Researcher: The target is the ribonuclease VapC from a Deltaproteobacteria bacterium: MVGSAVVDAWAALAFLRRENLADRTMRRYLKRAQKGNLRLLMNIINLGETYYRMVQVAGEEKAGKRLALFRRLPVEIVQARETLVMEAARLKARHPLSYADAFAVATARIHDATILTGDPEILALSRQVVKTVSLRG

The starting design is a 64-residue minibinder: MKRKYTEAEEYVLLVYDDVQDDTPDEAADYIKLHLSKKEKKIFREIVKELGGKKIDFDEVIKKI

The two are predicted to dock like this:
């Protein structure tokens, strides 16, 4: 059975910046996804978050090129449909998460997936809420 | 980079720059993740033009 993992904005940004530990772990998961041995998922809200953070650092032109490069990766973009939005809202109400992080967690819960992240707010969550793989080491 | 590059060449140059500190295996994996078949051809042309600085691109080319 093919498992699933979720990429959040932290993971995407760390990979695009070639941060050493994040890069090595992300490459392993991306290679598995490229071979069809894993589904990698990212909510469209978290893709948007990745984009605006890149704009803040480097401007729209460079961010657009980096986003286009990122979108070529074997990562499936999950839409923010009502069921997922309501799950994210419930998570936001119960946990010290940004709303964007709540979408990443909701995506993982709905798909029974582990989140790949270095975001301390997500990493601090109980395993009963979500499983994580830390990209911080 | 002194000459004007096409849009496709600009995307390839991002990958070319990203892999300069990789091993050949790491670079090949990264290239295969990011570049299409047409873009891999452009990558080979960029390598011929610019060369490698820290990485053996001859080994990379064999793997992609």
């Amino acid at each position: 059975m093919v498992g699933s993992a979720v990429v959040d904005a932290w993971a995407a940004l760390a990979f695009l910046r070639r941060e050493n530990l994040a890069d090595r772990t992300m490459r392993r998961y991306l290679k598995r996804a490229q071979k069809g041995n894993l589904r990698l998922l990212m909510n469209i809200i978290n893709l948007g978050e990745t984009y605006y953070r890149m704009v803040q650092v480097a401007g729209e032109e460079k961010a657009g090129k980096r986003l286009a490069l990122f979108r070529r990766l074997p990562v499936e973009i999950v839409q923010a449909r009502e069921t997922l939005v309501m799950e994210a809202a419930r998570l936001k109400a119960r946990h010290p998460l940004s709303y964007a992080d709540a979408f990443a967690v909701a995506t993982a819960r709905i798909h029974d997936a582990t989140i790949l992240t270095g975001d301390p707010e997500i990493l601090a969550l109980s395993r009963q809420v979500v499983k994580t793989v830390s990209l911080r080491g | 980079m002194k000459r004007k590059y096409t849009e496709a060449e600009e995307y390839v140059l991002l990958v070319y720059d990203d892999v300069q500190d990789d091993t050949p295996d790491e670079a090949a994996d990264y290239i295969k993740l990011h570049l299409s078949k047409k873009e891999k051809k452009i990558f080979r042309e960029i390598v011929k033009e610019l060369g490698g600085k820290k990485i053996d691109f001859d080994e990379v080319i064999k793997k992609i």

How does it sit?

Modeller: It has no reliable predicted position on the target. Every structure here, and every gain, loss or tie, is a computational estimate, not a measurement. Mutations always refer to the binder, and the baseline is the best design so far.

Researcher: With no pose, the original residues have no known partners. Does Asp18Thr/Glu26Lys/Leu33Met/His34Phe undermine the starting design?

Modeller: Yes, it is predicted to. The mutant has no settled pose either, so contacts cannot say why.

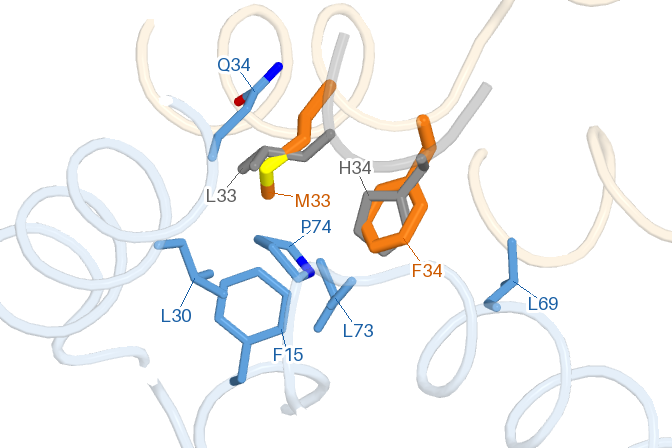
Leu33Met and His34Phe with target Leu30, Leu69 and Leu73; old side chains are gray, new ones orange and target residues blue. Dashes in these pictures mark polar contacts in a single prediction; the text follows the consensus of the predictions, so the two can differ.

Researcher: I can only afford mutants that improve predicted binding. Does Glu10Arg/Leu14Met/Lys32Gly/Glu39Arg qualify?

Modeller: It doesn't; predicted binding falls, and the pose stays uncertain. Glycine may weaken helix 2, but that is a guess.

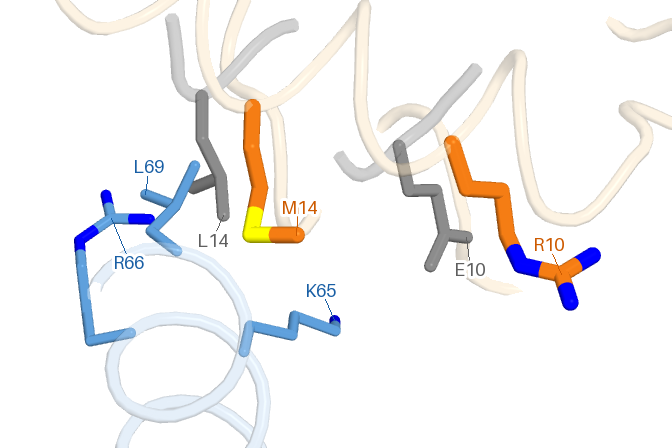
Leu14Met and Glu10Arg with target Lys65, Arg66 and Leu69.

Researcher: Is Asp22Lys/Leu33Phe, in a loop and helix 2, harmful or helpful?

Modeller: Harmful, by the prediction, with no dependable contacts to explain it.

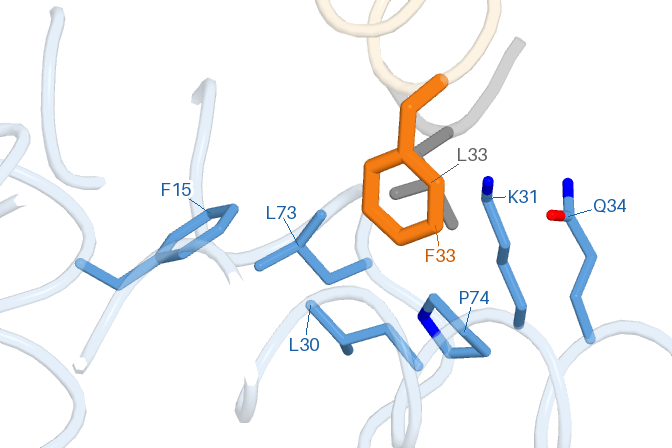
Leu33Phe with target Leu30, Lys31 and Leu73.

Researcher: Would Tyr11His/Leu14Val/Ala27Val/Glu39Asn be expected to raise or lower binding?

Modeller: Lower it, most likely. This mutant also finds no convincing site, so the start remains the baseline.

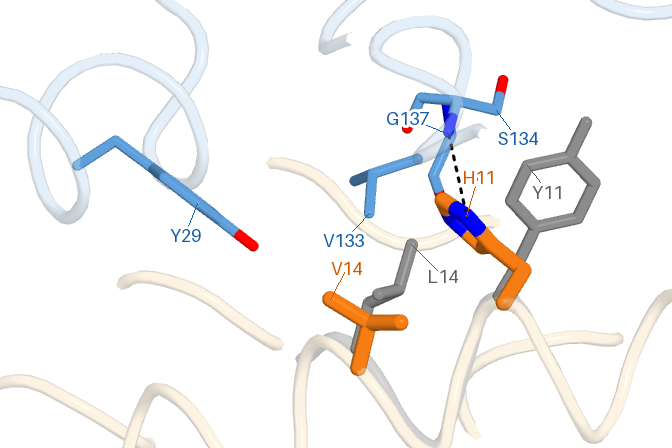
Tyr11His and Leu14Val with target Tyr29, Val133 and Ser134, the old binder laid onto the new pose.

Researcher: Does Leu14Glu/His34Met, in helices 1 and 2, set the baseline back?

Modeller: No, it brings a large predicted gain and becomes the baseline. A pose now emerges. Glu14 forms salt bridges with target Lys62 and Arg66 and lies against Lys65. Met34 nestles against target Leu69 and Leu73, with a backbone hydrogen bond to Arg72. An acid among basic residues and a nonpolar chain among leucines plausibly anchor the two helices, though I cannot divide the credit.

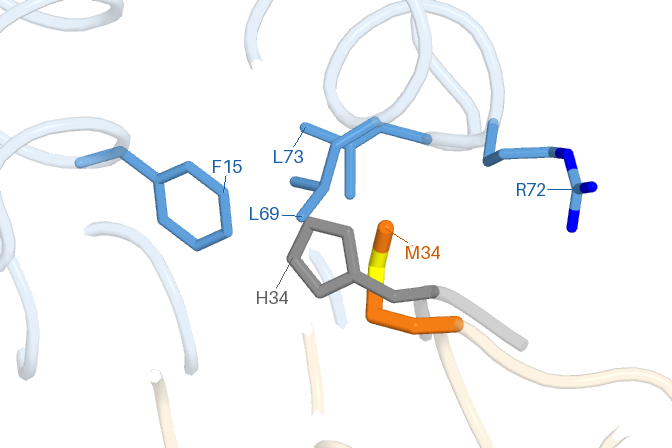
His34Met with target Phe15, Leu69, Arg72 and Leu73.

Researcher: Binder Glu26 and Asp29 now pair with target Arg24 and Lys31, Tyr30 rests on target Phe15 and Arg27, and Val19 has no steady partner. Is Val19Ala/Glu26Gln/Asp29Glu/Tyr30Arg worth my budget?

Modeller: No; predicted binding drops sharply and the pose is lost. Removing an acid and adding arginine probably suits this positively charged surface poorly.

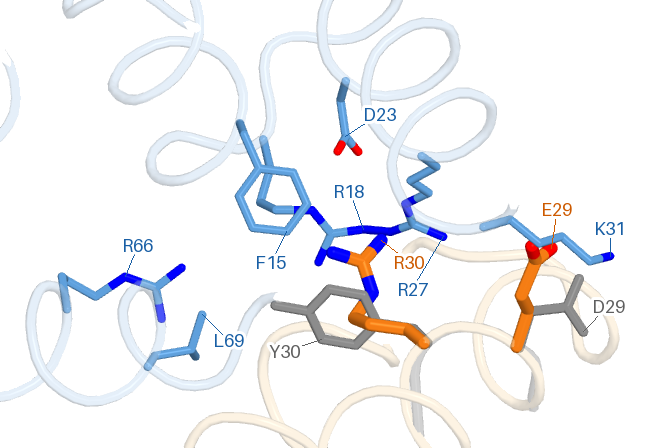
Tyr30Arg and Asp29Glu with target Phe15, Arg27 and Lys31, the mutant laid onto the earlier pose.

Researcher: Binder Leu33 touches target Leu30, Gln34, Leu73 and Pro74, and Glu39 pairs with target Arg72. Does Glu14Tyr/Tyr30Phe/Leu33Met/Glu39Lys help or harm?

Modeller: It harms predicted binding badly, leaving no reliable pose. Both acids that paired with target Lys62, Arg66 and Arg72 are gone, which may matter more than the conservative swaps.

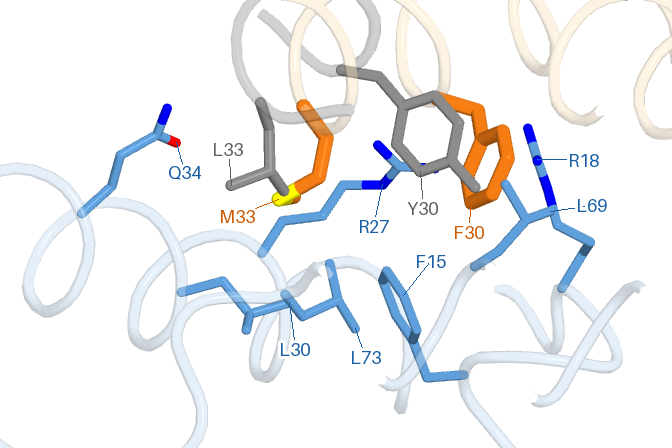
Leu33Met and Tyr30Phe with target Phe15, Arg27, Leu30 and Leu73.

Researcher: Binder Glu10 pairs with target Lys65, and Tyr11 lies against target Leu69 and Arg72. Should Glu10Arg/Tyr11Glu/Glu26Ser/Leu33Tyr raise or lower binding?

Modeller: Lower it greatly, by the prediction, and the pose dissolves. Likely causes include arginine facing target Lys65 and a charge replacing the ring beside target Leu69.

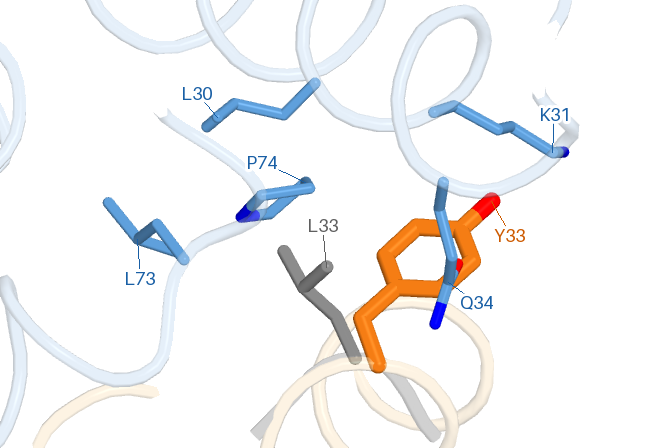
Leu33Tyr with target Leu30, Gln34 and Leu73, the mutant laid onto the earlier pose.

Researcher: Glu14Trp/Tyr30Trp replaces the acid at target Lys62 and Arg66 and the ring at target Phe15. Does it undermine the baseline?

Modeller: Yes, severely in the prediction, and no clear pose survives. Tryptophan cannot form Glu14's salt bridges, and two bulky rings may crowd the interface.

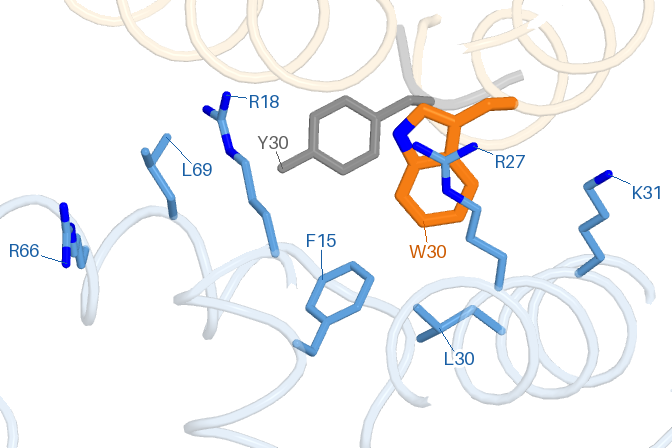
Tyr30Trp with target Phe15, Arg18 and Arg27.

Researcher: Tyr11Leu/Tyr30His/Met34Leu/Glu39Asp alters residues touching target Phe15, Arg27, Leu69, Arg72 and Leu73. Does it make my budget?

Modeller: It does; predicted binding rises, giving a new baseline. Leu11 meets target Ala68 and Leu69, and His30 meets Phe15 and Arg18. Leu34 and Asp39 retain their predecessors' contacts. Elsewhere, binder Glu14, Val15 and Asp29 gain packing, while Asp18, Asp22 and Glu26 lose salt bridges to target Arg18, Arg27 and Arg24. A snugger fit may outweigh those losses, but no single mutation can be credited.

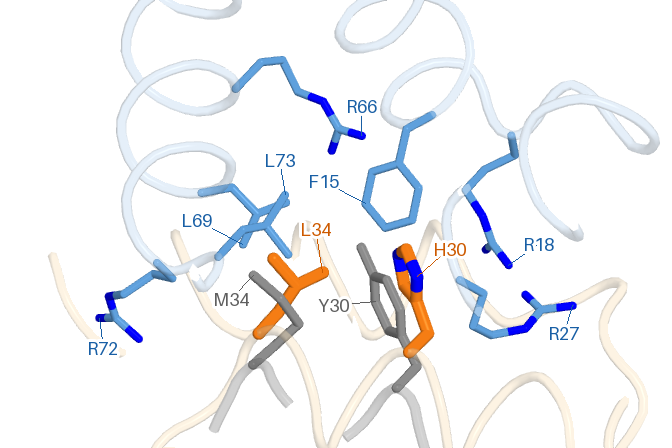
Met34Leu and Tyr30His with target Phe15, Arg18, Leu69 and Leu73.

Researcher: Binder Leu11 and Leu34 both touch target Leu69, while Glu14 and Asp29 hold salt bridges. Is Leu11Phe/Glu14Val/Asp29Asn/Leu34Lys harmful or helpful?

Modeller: Very harmful, the prediction suggests, with no trustworthy pose. Two acids disappear and lysine replaces a residue that sat among target leucines; either change could be responsible.

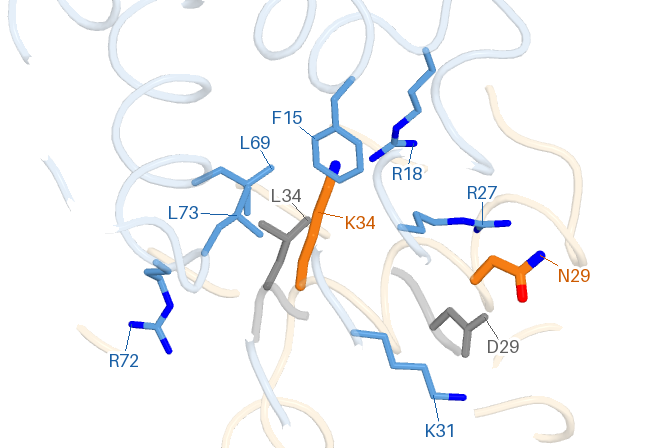
Leu34Lys and Asp29Asn with target Arg27, Lys31, Leu69 and Leu73.

Researcher: Binder Asp18 has a salt bridge to target Arg66 and a backbone hydrogen bond to Arg18. Leu35, in a loop, only grazes target Arg72. Which way would Asp18Glu/Leu35Tyr move binding?

Modeller: Steeply down, in the prediction. Yet Glu18 keeps both interactions, Tyr35 has no steady partner, and binder Leu11 and His30 even gain packing. The contacts don't explain this loss.

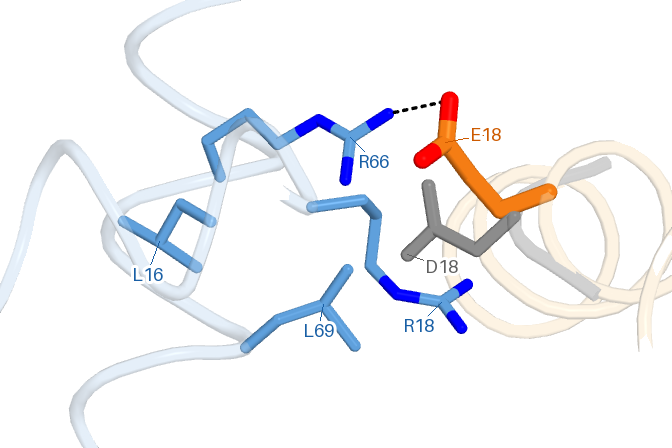
Asp18Glu with target Arg18, Arg66 and Leu69.

Researcher: Leu11Ala/Glu14Leu changes the residues at target Ala68 and Leu69 and at Lys62, Lys65 and Arg66. Does it erode the baseline?

Modeller: Yes, predicted binding weakens. Ala11 only brushes target Leu69 and Arg72, and Leu14 touches Lys65 without any salt bridge. Lost packing and lost charge pairing probably both contribute.

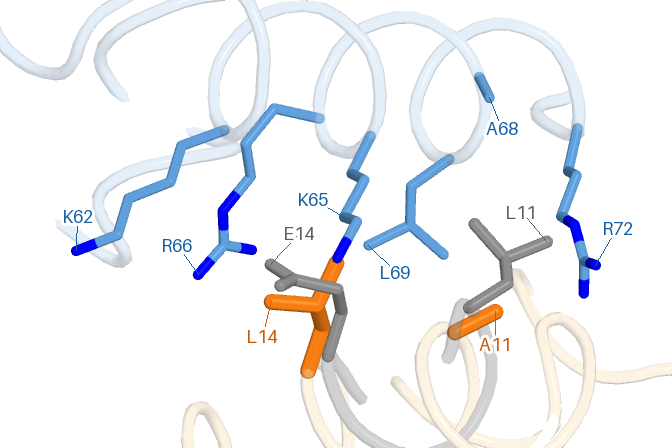
Glu14Leu and Leu11Ala with target Lys62, Lys65, Arg66 and Leu69.

Researcher: Binder Leu11 covers target Ala68 and Leu69, and Lys32 has a backbone hydrogen bond to target Gln34. Ser36 skims target Arg72, and Ile61 has no regular partner. Is Leu11Phe/Lys32Gln/Ser36Asn/Ile61Phe worth funding?

Modeller: It is; predicted binding improves, and this becomes the baseline. Phe11 extends its packing to target Arg72. The other three positions show unchanged contacts, while binder Glu14 and Val15 lose some packing. The broader ring may help, as may shedding a positive charge, but neither is isolated. Phe11 also appeared in a much poorer mutant, so its companions evidently matter.

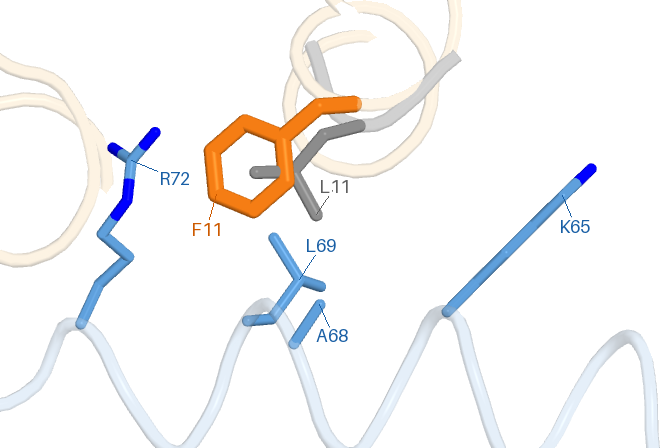
Leu11Phe with target Ala68, Leu69 and Arg72.

Researcher: Binder Gln32 holds that bond to target Gln34, and Asp39 pairs with target Arg72. Does Gln32Leu/Asp39Lys help or harm?

Modeller: It is predicted to harm. Leu32 keeps the backbone bond, but Lys39 has no lasting partner, and binder Leu34 loses its hydrogen bond to target Arg72. Reversing the charge beside that arginine is the likelier cause.

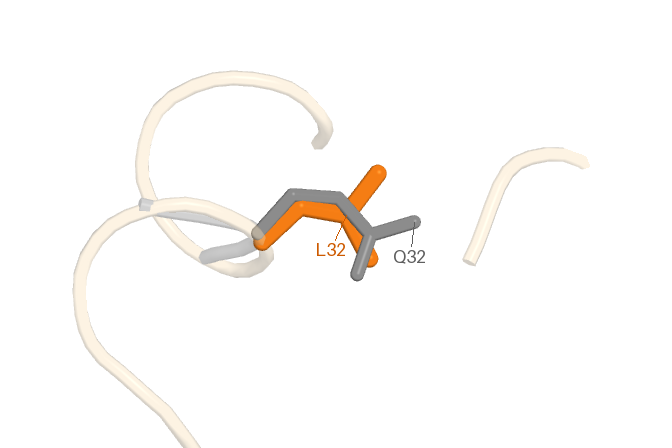
Gln32Leu, with no target residue close enough to be drawn.

Researcher: Binder Asp18 contacts target Arg18 and Arg66, Glu26 touches Arg27, Leu33 touches Leu30 and Lys31, and Leu34 sits on Leu69 and Leu73. Would Asp18Thr/Glu26Ala/Leu33Phe/Leu34Thr be expected to raise or lower binding?

Modeller: Lower it, most likely. Thr18 keeps only a hydrogen bond to target Arg66, and Thr34 touches Leu69 and Arg72 but loses Leu73. Ala26 still meets target Arg27, Phe33 adds Arg27 and Leu73, and binder Asp22 and His30 gain contacts. Those additions apparently cannot offset the lost salt bridge and the smaller, more polar residue at 34.

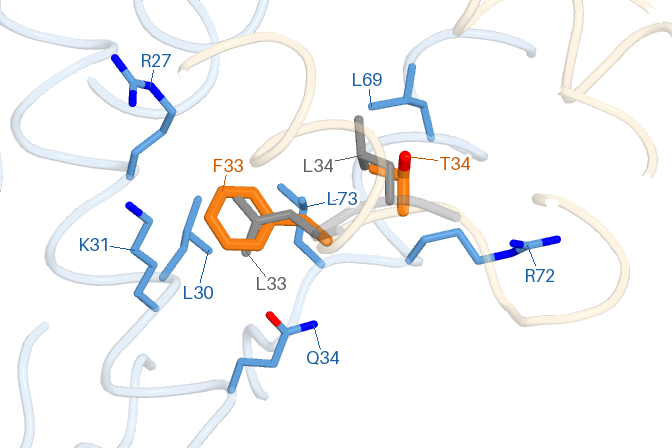
Leu33Phe and Leu34Thr with target Leu30, Lys31, Leu69 and Leu73.

Researcher: Which design comes out best?

Modeller: The Leu11Phe/Lys32Gln/Ser36Asn/Ile61Phe mutant, which also carries Glu14, His30, Leu34 and Asp39 from earlier baselines. It has a confidently modelled interface and is predicted to bind far better than the start.

Its sequence is: MKRKYTEAEEFVLEVYDDVQDDTPDEAADHIQLLLNKKDKKIFREIVKELGGKKIDFDEVFKKI

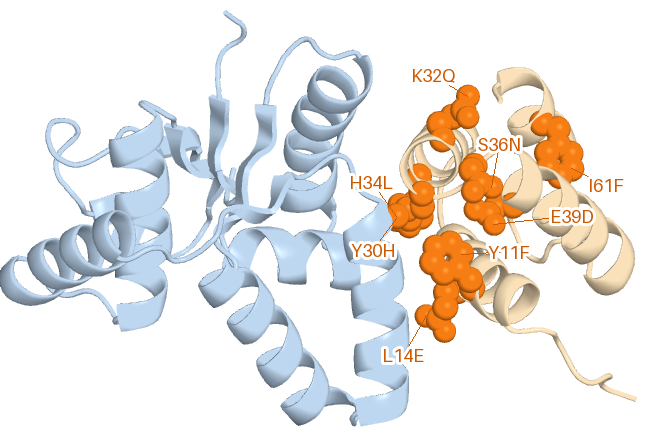
The final complex, with the target pale blue, the binder pale orange and side chains that differ from the start as orange spheres.

Researcher: What does this target want from a binder?

Modeller: The predictions favor nonpolar packing surrounded by acids. Binder Phe11 and Leu34 cover the patch around target Leu69, Leu33 lies against target Leu30 and Lys31, and His30 meets target Phe15 and Arg18. Around them, binder Glu10 pairs with target Lys65, Glu14 with Lys62 and Arg66, Asp18 with Arg66, Asp22 with Arg18, Asp29 with Arg27 and Lys31, and Asp39 with Arg72. Binder position 32 bonds through its backbone, which several side chains allow.

The predictions disfavor neutralizing or reversing those acids, especially at 14 and 39, and putting small or charged residues at 11 and 34. Every mutant replacing Leu33 also fares worse. Since mutations always come in groups, these preferences are inferences, and real binding remains unknown.